# Fitting a minibinder to the strands and helices of HypA

A tryptophan sits on a strand of the archaeal hydrogenase maturation factor HypA, flanked by valines and close to a helix dotted with alanines. This site is the target for an 81-residue minibinder. All structures and outcomes here are computed, and none comes from a binding measurement.

Target sequence: MHEWALAEAVIRAVQEKTEKDVWRRVKSIYVEVGELQQIDLDTFTDALNTIGNSIGDIKFVVRVKRAKFKCRRCGYSWSMKEVDLDEEIQEIVHFVPEALYSFFKCPECGSRDYNLMEGRGVWVKKIVLKK

Starting binder: DLREEAERLFEEALERLARENGFPDAEELRRLLREVIIRIRDGVIEFYFFFPNFDDEEEEENENELSVPIGIFPVRVRLPQ

Folding the sequences together gives this model.
């Protein structure tokens, strides 16, 4: 139930950030999920909308934020389009999902010293109000 | 006890999160951290780290839209036996 607990946390955060009677006017909530965030997106979206419907007629719009890497050694920036994980590595990640990050390297210089600029976390981007 | 163990694992999770998101160490993330929710279920600790934002702001100045730049980073850690 990791996805449901996360959905509850998202909704709680929005409720706490929203003052007075504003919550009663919420129409939709825009949420971005990082591409590398290892959650079942369909389960998470279903949980958000189920809870949202139970507390109001709130629609969640869920989008994926693509990963963006930047090499600390040479400064090259890349995306998942330039990531090549062979089947053996994919098998390892299937059993040990947290190992995924250790297989990324700069396509330009081969360094494993990189920053993940985008593509992780769950982000509440905006709330659209009725009116 | 379990609370002391959770606090130790929290520090480890924060250090991991800092490394993966390009911060020099966990101390900077700790200064940015707004809240953490910790849930312990079935031998798993779930951390939900709440940050204001790391990205460029999207200015939502409309009367019918609110900008709520909240980042939530879930980290799951299996309790040792």
């Amino acid at each position: 139930m990791h996805e449901w607990a996360l959905a509850e946390a998202v909704i709680r955060a929005v409720q706490e950030k929203t003052e007075k009677d504003v919550w009663r006017r919420v129409k939709s909530i825009y949420v971005e999920v990082g591409e590398l965030q290892q959650i079942d997106l369909d389960t998470f979206t279903d949980a958000l909308n189920t809870i949202g419907n139970s507390i109001g007629d709130i629609k969640f719009v869920v989008r994926v934020k693509r990963a963006k890497f930047k090499c600390r050694r040479c400064g090259y920036s890349w995306s998942m389009k330039e990531v090549d994980l062979d089947e053996e590595i994919q098998e390892i990640v299937h059993f040990v999902p947290e190992a995924l990050y250790s297989f990324f390297k700069c396509p330009e210089c081969g360094s494993r010293d990189y920053n993940l600029m985008e593509g992780r976390g769950v982000w509440v981007k905006k709330i659209v109000l009725k009116k | 006890d379990l609370r002391e163990e959770a606090e130790r694992l929290f520090e480890e999770a924060l250090e991991r999160l800092a490394r993966e998101n390009g911060f020099p160490d966990a101390e900077e993330l700790r200064r940015l951290l707004r809240e953490v929710i910790i849930r312990i279920r079935d031998g798993v600790i779930e951390f939900y780290f709440f940050f204001p934002n790391f990205d460029d702001e999207e200015e939502e100045e409309n009367e019918n839209e609110l900008s709520v730049p909240i980042g939530i980073f879930p980290v799951r850690v299996r309790l040792p036996q």

In the starting model, binder residues N64, L66, I70 and I72 form backbone hydrogen bonds along the target stretch from V122 to L129, while the binder's first and second strands cover the target helix. Each round tests a substitution on the running best. Residues belong to the binder unless marked as the target's.

## Round 1: E63L

Is binding to the target worse or better with E63L?

Prediction: Worse, so the starting design stays.

Loop residue E63 only grazes target L129, and the leucine cannot be placed reliably. A greasy side chain may be ill suited to this peripheral spot, but the contacts offer no firm explanation.

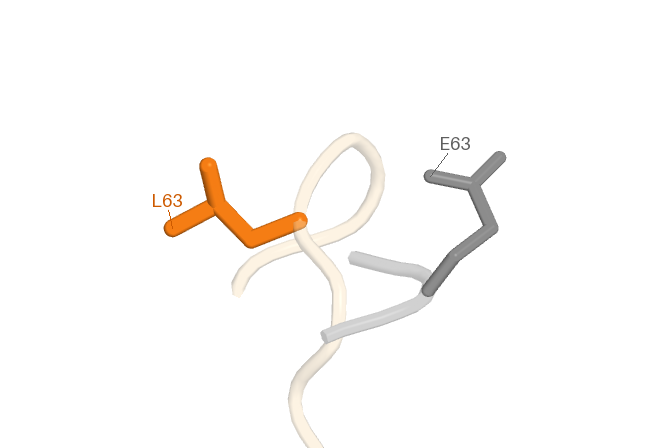
E63L is overlaid on the earlier pose, with the old side chain gray and the new one orange; target residues, blue in close-ups, are too distant to appear. These views use one predicted model apiece and draw its polar contacts as dashes; the description keeps to bonds found in a majority of the models.

## Round 2: I37Y

Does the I37Y variant lose affinity for the target?

Prediction: No, affinity is roughly preserved, and I37 is kept.

On the first strand, I37 rests against target R12. Tyrosine retains that packing and adds a hydrogen bond to the arginine, while Y48 reaches target A9. The new bond may do little more than replace one with water.

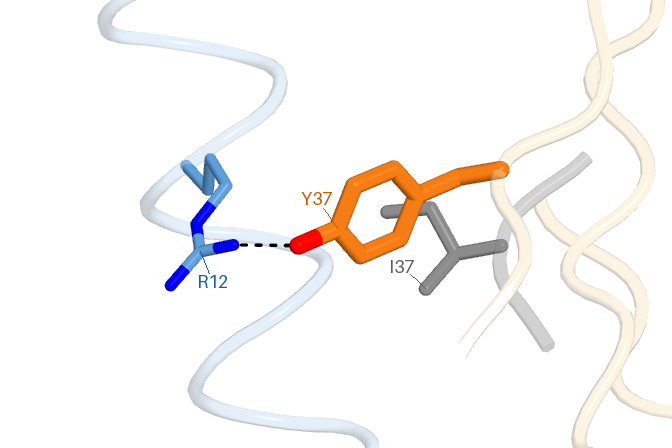
I37Y is shown beside target R12.

## Round 3: F73W

What does F73W do to the strength of the complex?

Prediction: Weakens it greatly, and F73 stays.

On the fifth strand, F73 lies against target R120, G121 and W123. Glycine has no side chain, which lets a flat ring approach the backbone closely. Tryptophan has no dependable modelled position, so it is only an inference that its larger ring outgrows this space.

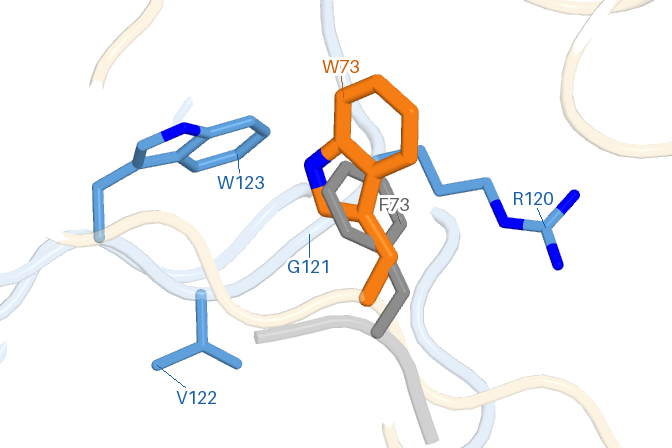
F73W is shown with target R120, G121, V122 and W123.

## Round 4: L66I

Is binding worse or better with L66I?

Prediction: Neither; it is about the same, and L66 remains.

Both residues hold the fourth strand's backbone hydrogen bond to target I127. Side-chain packing shifts from target L129 to target I127, and N53 meets target W123. One hydrophobic contact appears to stand in for another.

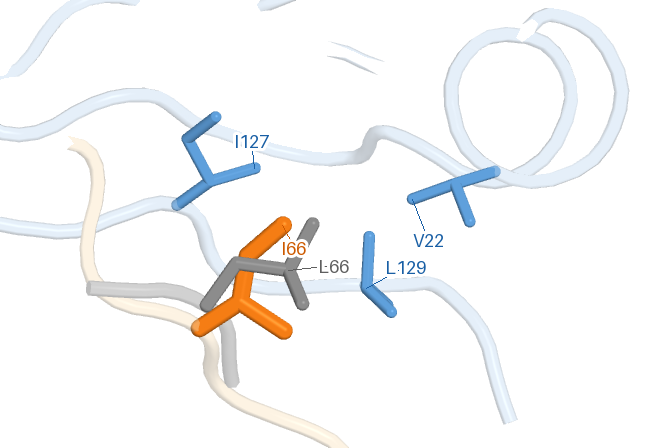
L66I appears among target V22, I127 and L129.

## Round 5: G71P

Does the G71P variant lose affinity?

Prediction: Yes, affinity is lost, so glycine stays.

G71 only brushes target V122 and W123, but its neighbours I70 and I72 both bond to the target backbone. The proline's placement is uncertain. Its ring restricts the backbone and removes an amide hydrogen, which may disturb the fifth strand.

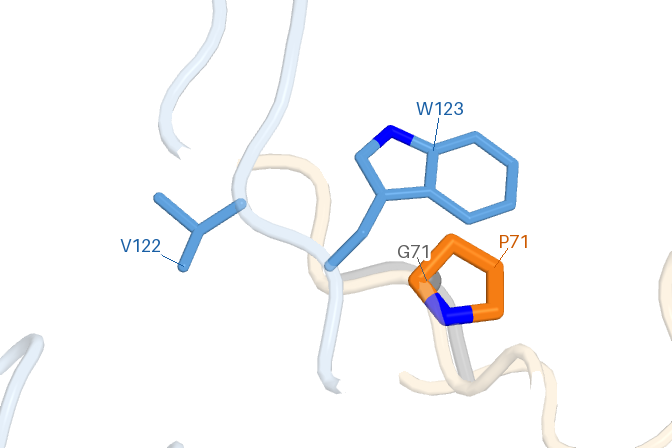
G71P is shown near target V122 and W123.

## Round 6: F50I

What does F50I do to the strength of the complex?

Prediction: Strengthens it, and this variant becomes the running best.

Either side chain sits against target A13 from the second strand. With isoleucine, I37 also reaches target A9, and I70 packs against target V124. A smaller, β-branched residue suits a strand and may let its neighbours settle closer to the target.

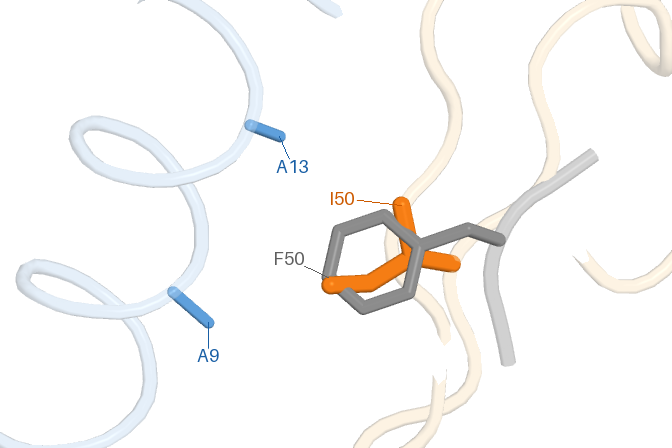
F50I is shown with target A9 and A13.

## Round 7: N53D

Is binding worse or better with N53D?

Prediction: Neither; it is essentially unchanged, and N53 is retained.

Loop residue N53 has no lasting target contact in the running best. Aspartate leans on target W123 and forms a salt bridge with target K125. The cost of stripping water from the charges may cancel their attraction.

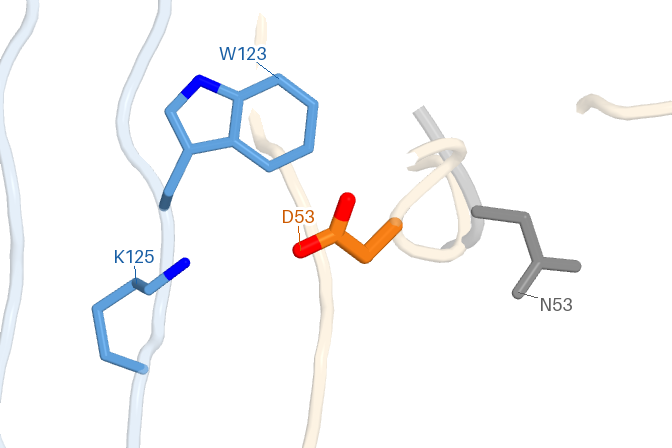
N53D appears beside target W123 and K125.

## Round 8: F73Y

Does the F73Y variant lose affinity for the target?

Prediction: Yes, it does, and phenylalanine stays.

Tyrosine meets target R120, G121 and W123 just as phenylalanine does, and N64 gains contact with target K131, so no missing contact explains the loss. Tyrosine and tryptophan both add bulk and a polar group, suggesting that this spot prefers a smaller, wholly nonpolar ring.

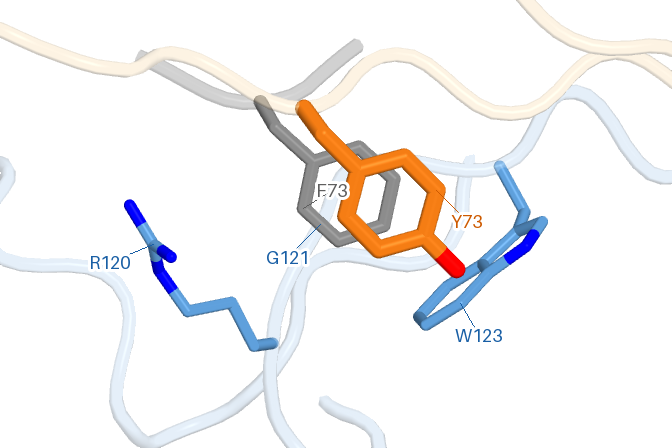
F73Y is shown against target R120, G121 and W123.

## Round 9: D25S

What does D25S do to the strength of the complex?

Prediction: Nothing notable, so D25 remains.

Neither aspartate nor serine makes a persistent target contact from this loop. The charge here seems to matter little to the interface.

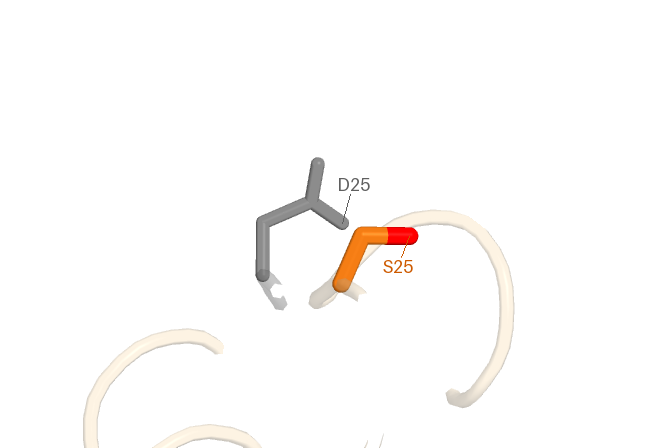
D25S is shown with no target residue near enough to draw.

## Round 10: P69T

Is binding to the target worse or better with P69T?

Prediction: Better, and P69T joins F50I in the running best.

P69, in the loop just before the fifth strand, merely skims target V124. Threonine packs against target W123 and K125. Elsewhere, I50 reaches target A9, while P52 packs against target K17 and N53 hydrogen-bonds to it. R34 loses its unfavorable proximity to that same lysine.

In exchange, the salt bridge from E65 to target K126 and the packing of F73 on target R120 disappear. Threonine favors an extended backbone and may help this segment follow the target strand, though the gain could come from the wider rearrangement.

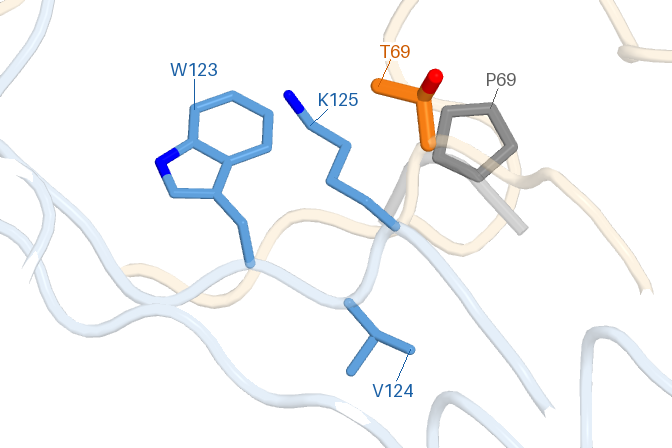
P69T is shown alongside target W123, V124 and K125.

## Round 11: R34N

Does the R34N variant lose affinity?

Prediction: Yes, affinity falls, and R34 is kept.

On the first strand, R34 scarcely reaches target E16, and asparagine makes no stable contact. Packing is lost between E35 and target R12, I50 and target A9, and P52 and target K17. N21 and F73 gain contact with target R120, and N64 with target K131, apparently too little to offset a looser fit along the helix.

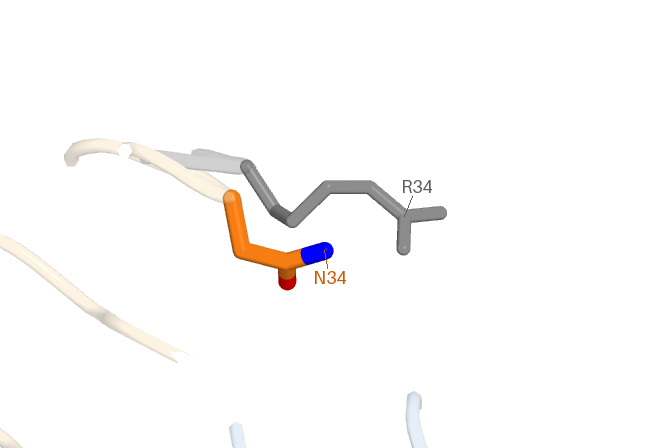
R34N is shown with the old binder overlaid on the new pose and no target residue within drawing range.

## Round 12: E46L

What does E46L do to the strength of the complex?

Prediction: Strengthens it, making F50I/P69T/E46L the running best.

Both side chains, on the second strand, make only glancing contact with target H2. The gains lie elsewhere: Y48 hydrogen-bonds to target H2, E20 packs against target L116, and F73 regains target R120. Leucine may act indirectly, by steadying the strand or removing a charge from the rim of the interface.

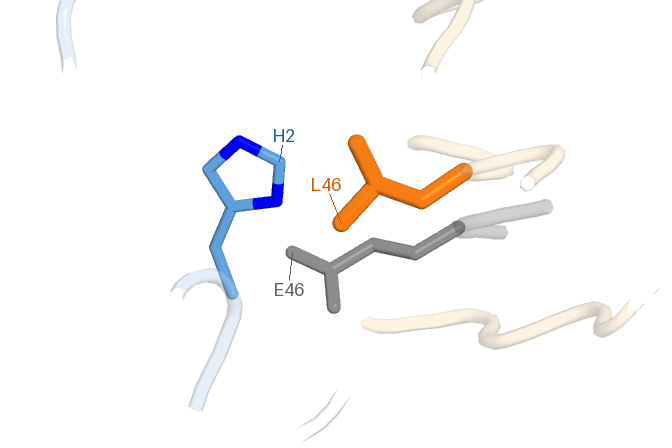
E46L appears near target H2.

## Round 13: V44I

Is binding worse or better with V44I?

Prediction: Neither; it stays about level, and V44 remains.

Neither residue engages the target consistently from this second-strand position. L66 loses its packing against target I127, with no evident cost.

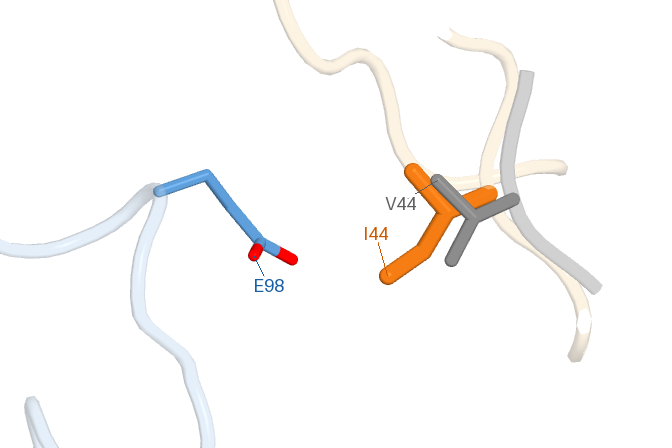
V44I is shown with target E98.

## Round 14: E7R

Does the E7R variant lose affinity for the target?

Prediction: No, affinity is about the same, and E7 stays.

This first-helix position has no sustained target contact with either charge, which probably explains its tolerance. The hydrogen bond from R78 to the backbone of target F95 drops out with little apparent effect.

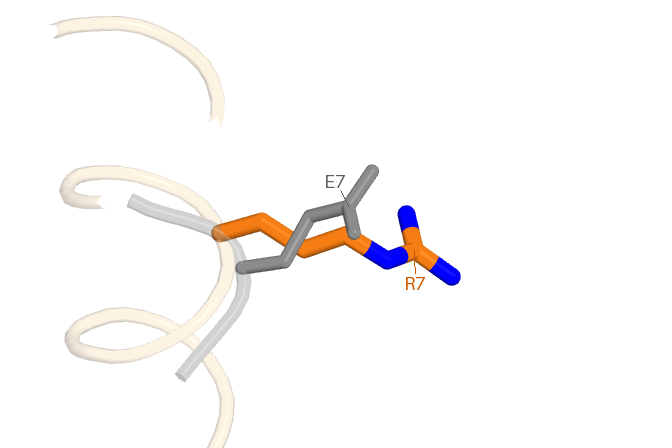
E7R is shown with no target residue close enough to include.

## Round 15: I70R

What does I70R do to the strength of the complex?

Prediction: Weakens it severely, so I70 is retained.

From the fifth strand, I70 nestles among target A13, V14, K17 and V124, where helix meets strand. Arginine keeps the backbone bond to target V124 but loses the packing against the valines and brings a positive charge near target K17. Lost hydrophobic contact and charge repulsion are the likely causes.

R19 also lets go of target R72, and E20 of target L116. New contacts from Y48 to target A9 and from E65 to target K126 do not compensate.

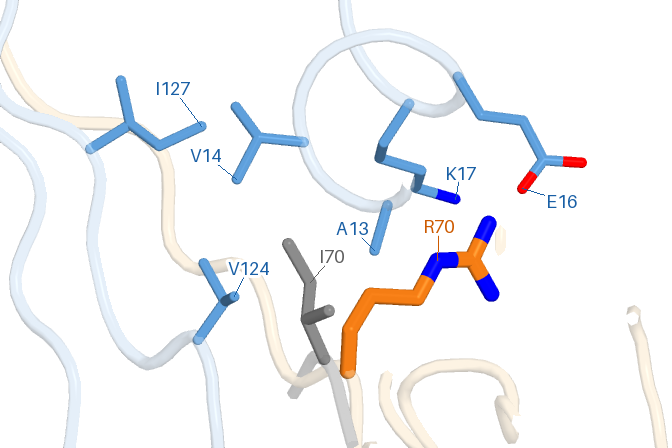
I70R is shown among target A13, V14, E16, K17, V124 and I127.

## Round 16: N64D

Is binding worse or better with N64D?

Prediction: Much worse, and N64 stays.

Aspartate preserves this loop's backbone hydrogen bond to target L129 and adds packing against target K131. However, E59 loses its salt bridge to target K17, E20 its packing on target L116, and P74 its contact with target H2. Another negative charge in an already acidic stretch may shift the binder, but the local contacts do not explain so large a loss.

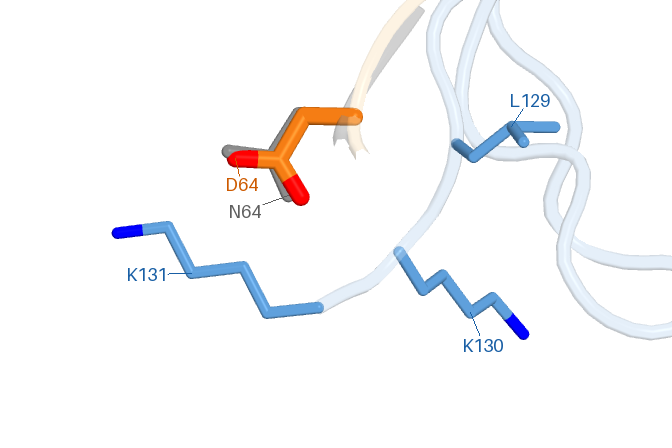
N64D appears beside target L129, K130 and K131.

## Round 17: G71P

Does G71P cost affinity when added to F50I/P69T/E46L?

Prediction: Yes, affinity is lost, and glycine is kept.

Where glycine lightly touches target V122 and W123, proline now packs against the tryptophan. R34 gains contacts with target A13 and E16, and T69 hydrogen-bonds to target K125. Yet the hydrogen bonds from R19 to target R72 and from Y48 to target H2 vanish, as does E20's packing on target L116. A predicted loss in both backgrounds suggests that proline constrains this strand unfavorably.

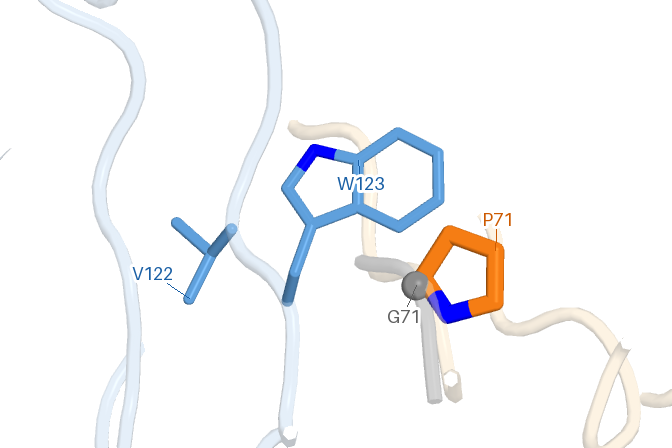
G71P is shown with target V122 and W123.

## The resulting design

The overall best carries E46L/F50I/P69T. It is predicted to bind far better than the starting design, and its interface is modelled with confidence.

Final binder: DLREEAERLFEEALERLARENGFPDAEELRRLLREVIIRIRDGVILFYFIFPNFDDEEEEENENELSVTIGIFPVRVRLPQ

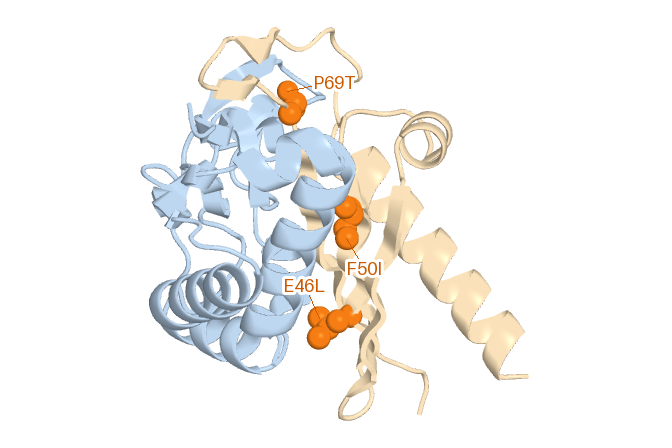
The whole final complex is shown with the target pale blue, the binder pale orange and the E46L/F50I/P69T side chains as orange spheres.

## What HypA wants from a binder

The predictions favor a binder that pairs its backbone with the target stretch from V122 to L129, here through N64, L66, V68, I70 and I72. Along this segment they favor hydrophobic isoleucine at 70, phenylalanine at 73, threonine over proline at 69, glycine over proline at 71, and neutral asparagine at 64. Position 66 accepts leucine or isoleucine.

Across the target helix, they favor a compact hydrophobic residue at 50, facing target A9 and A13, with leucine over glutamate at 46 and arginine over asparagine at 34. Y48 covers the start of that helix, while E35 and R39 pair with target R12 and E8, although these binder residues are not varied here.

The predictions argue against positive charge at 70, negative charge at 64, larger or more polar rings at 73, proline within the pairing segment, and leucine at 63. An added hydrogen bond at 37 or salt bridge at 53 brings no clear predicted benefit. Each favored substitution also changes contacts beyond its own position, so judge a side chain by how the whole interface settles around it.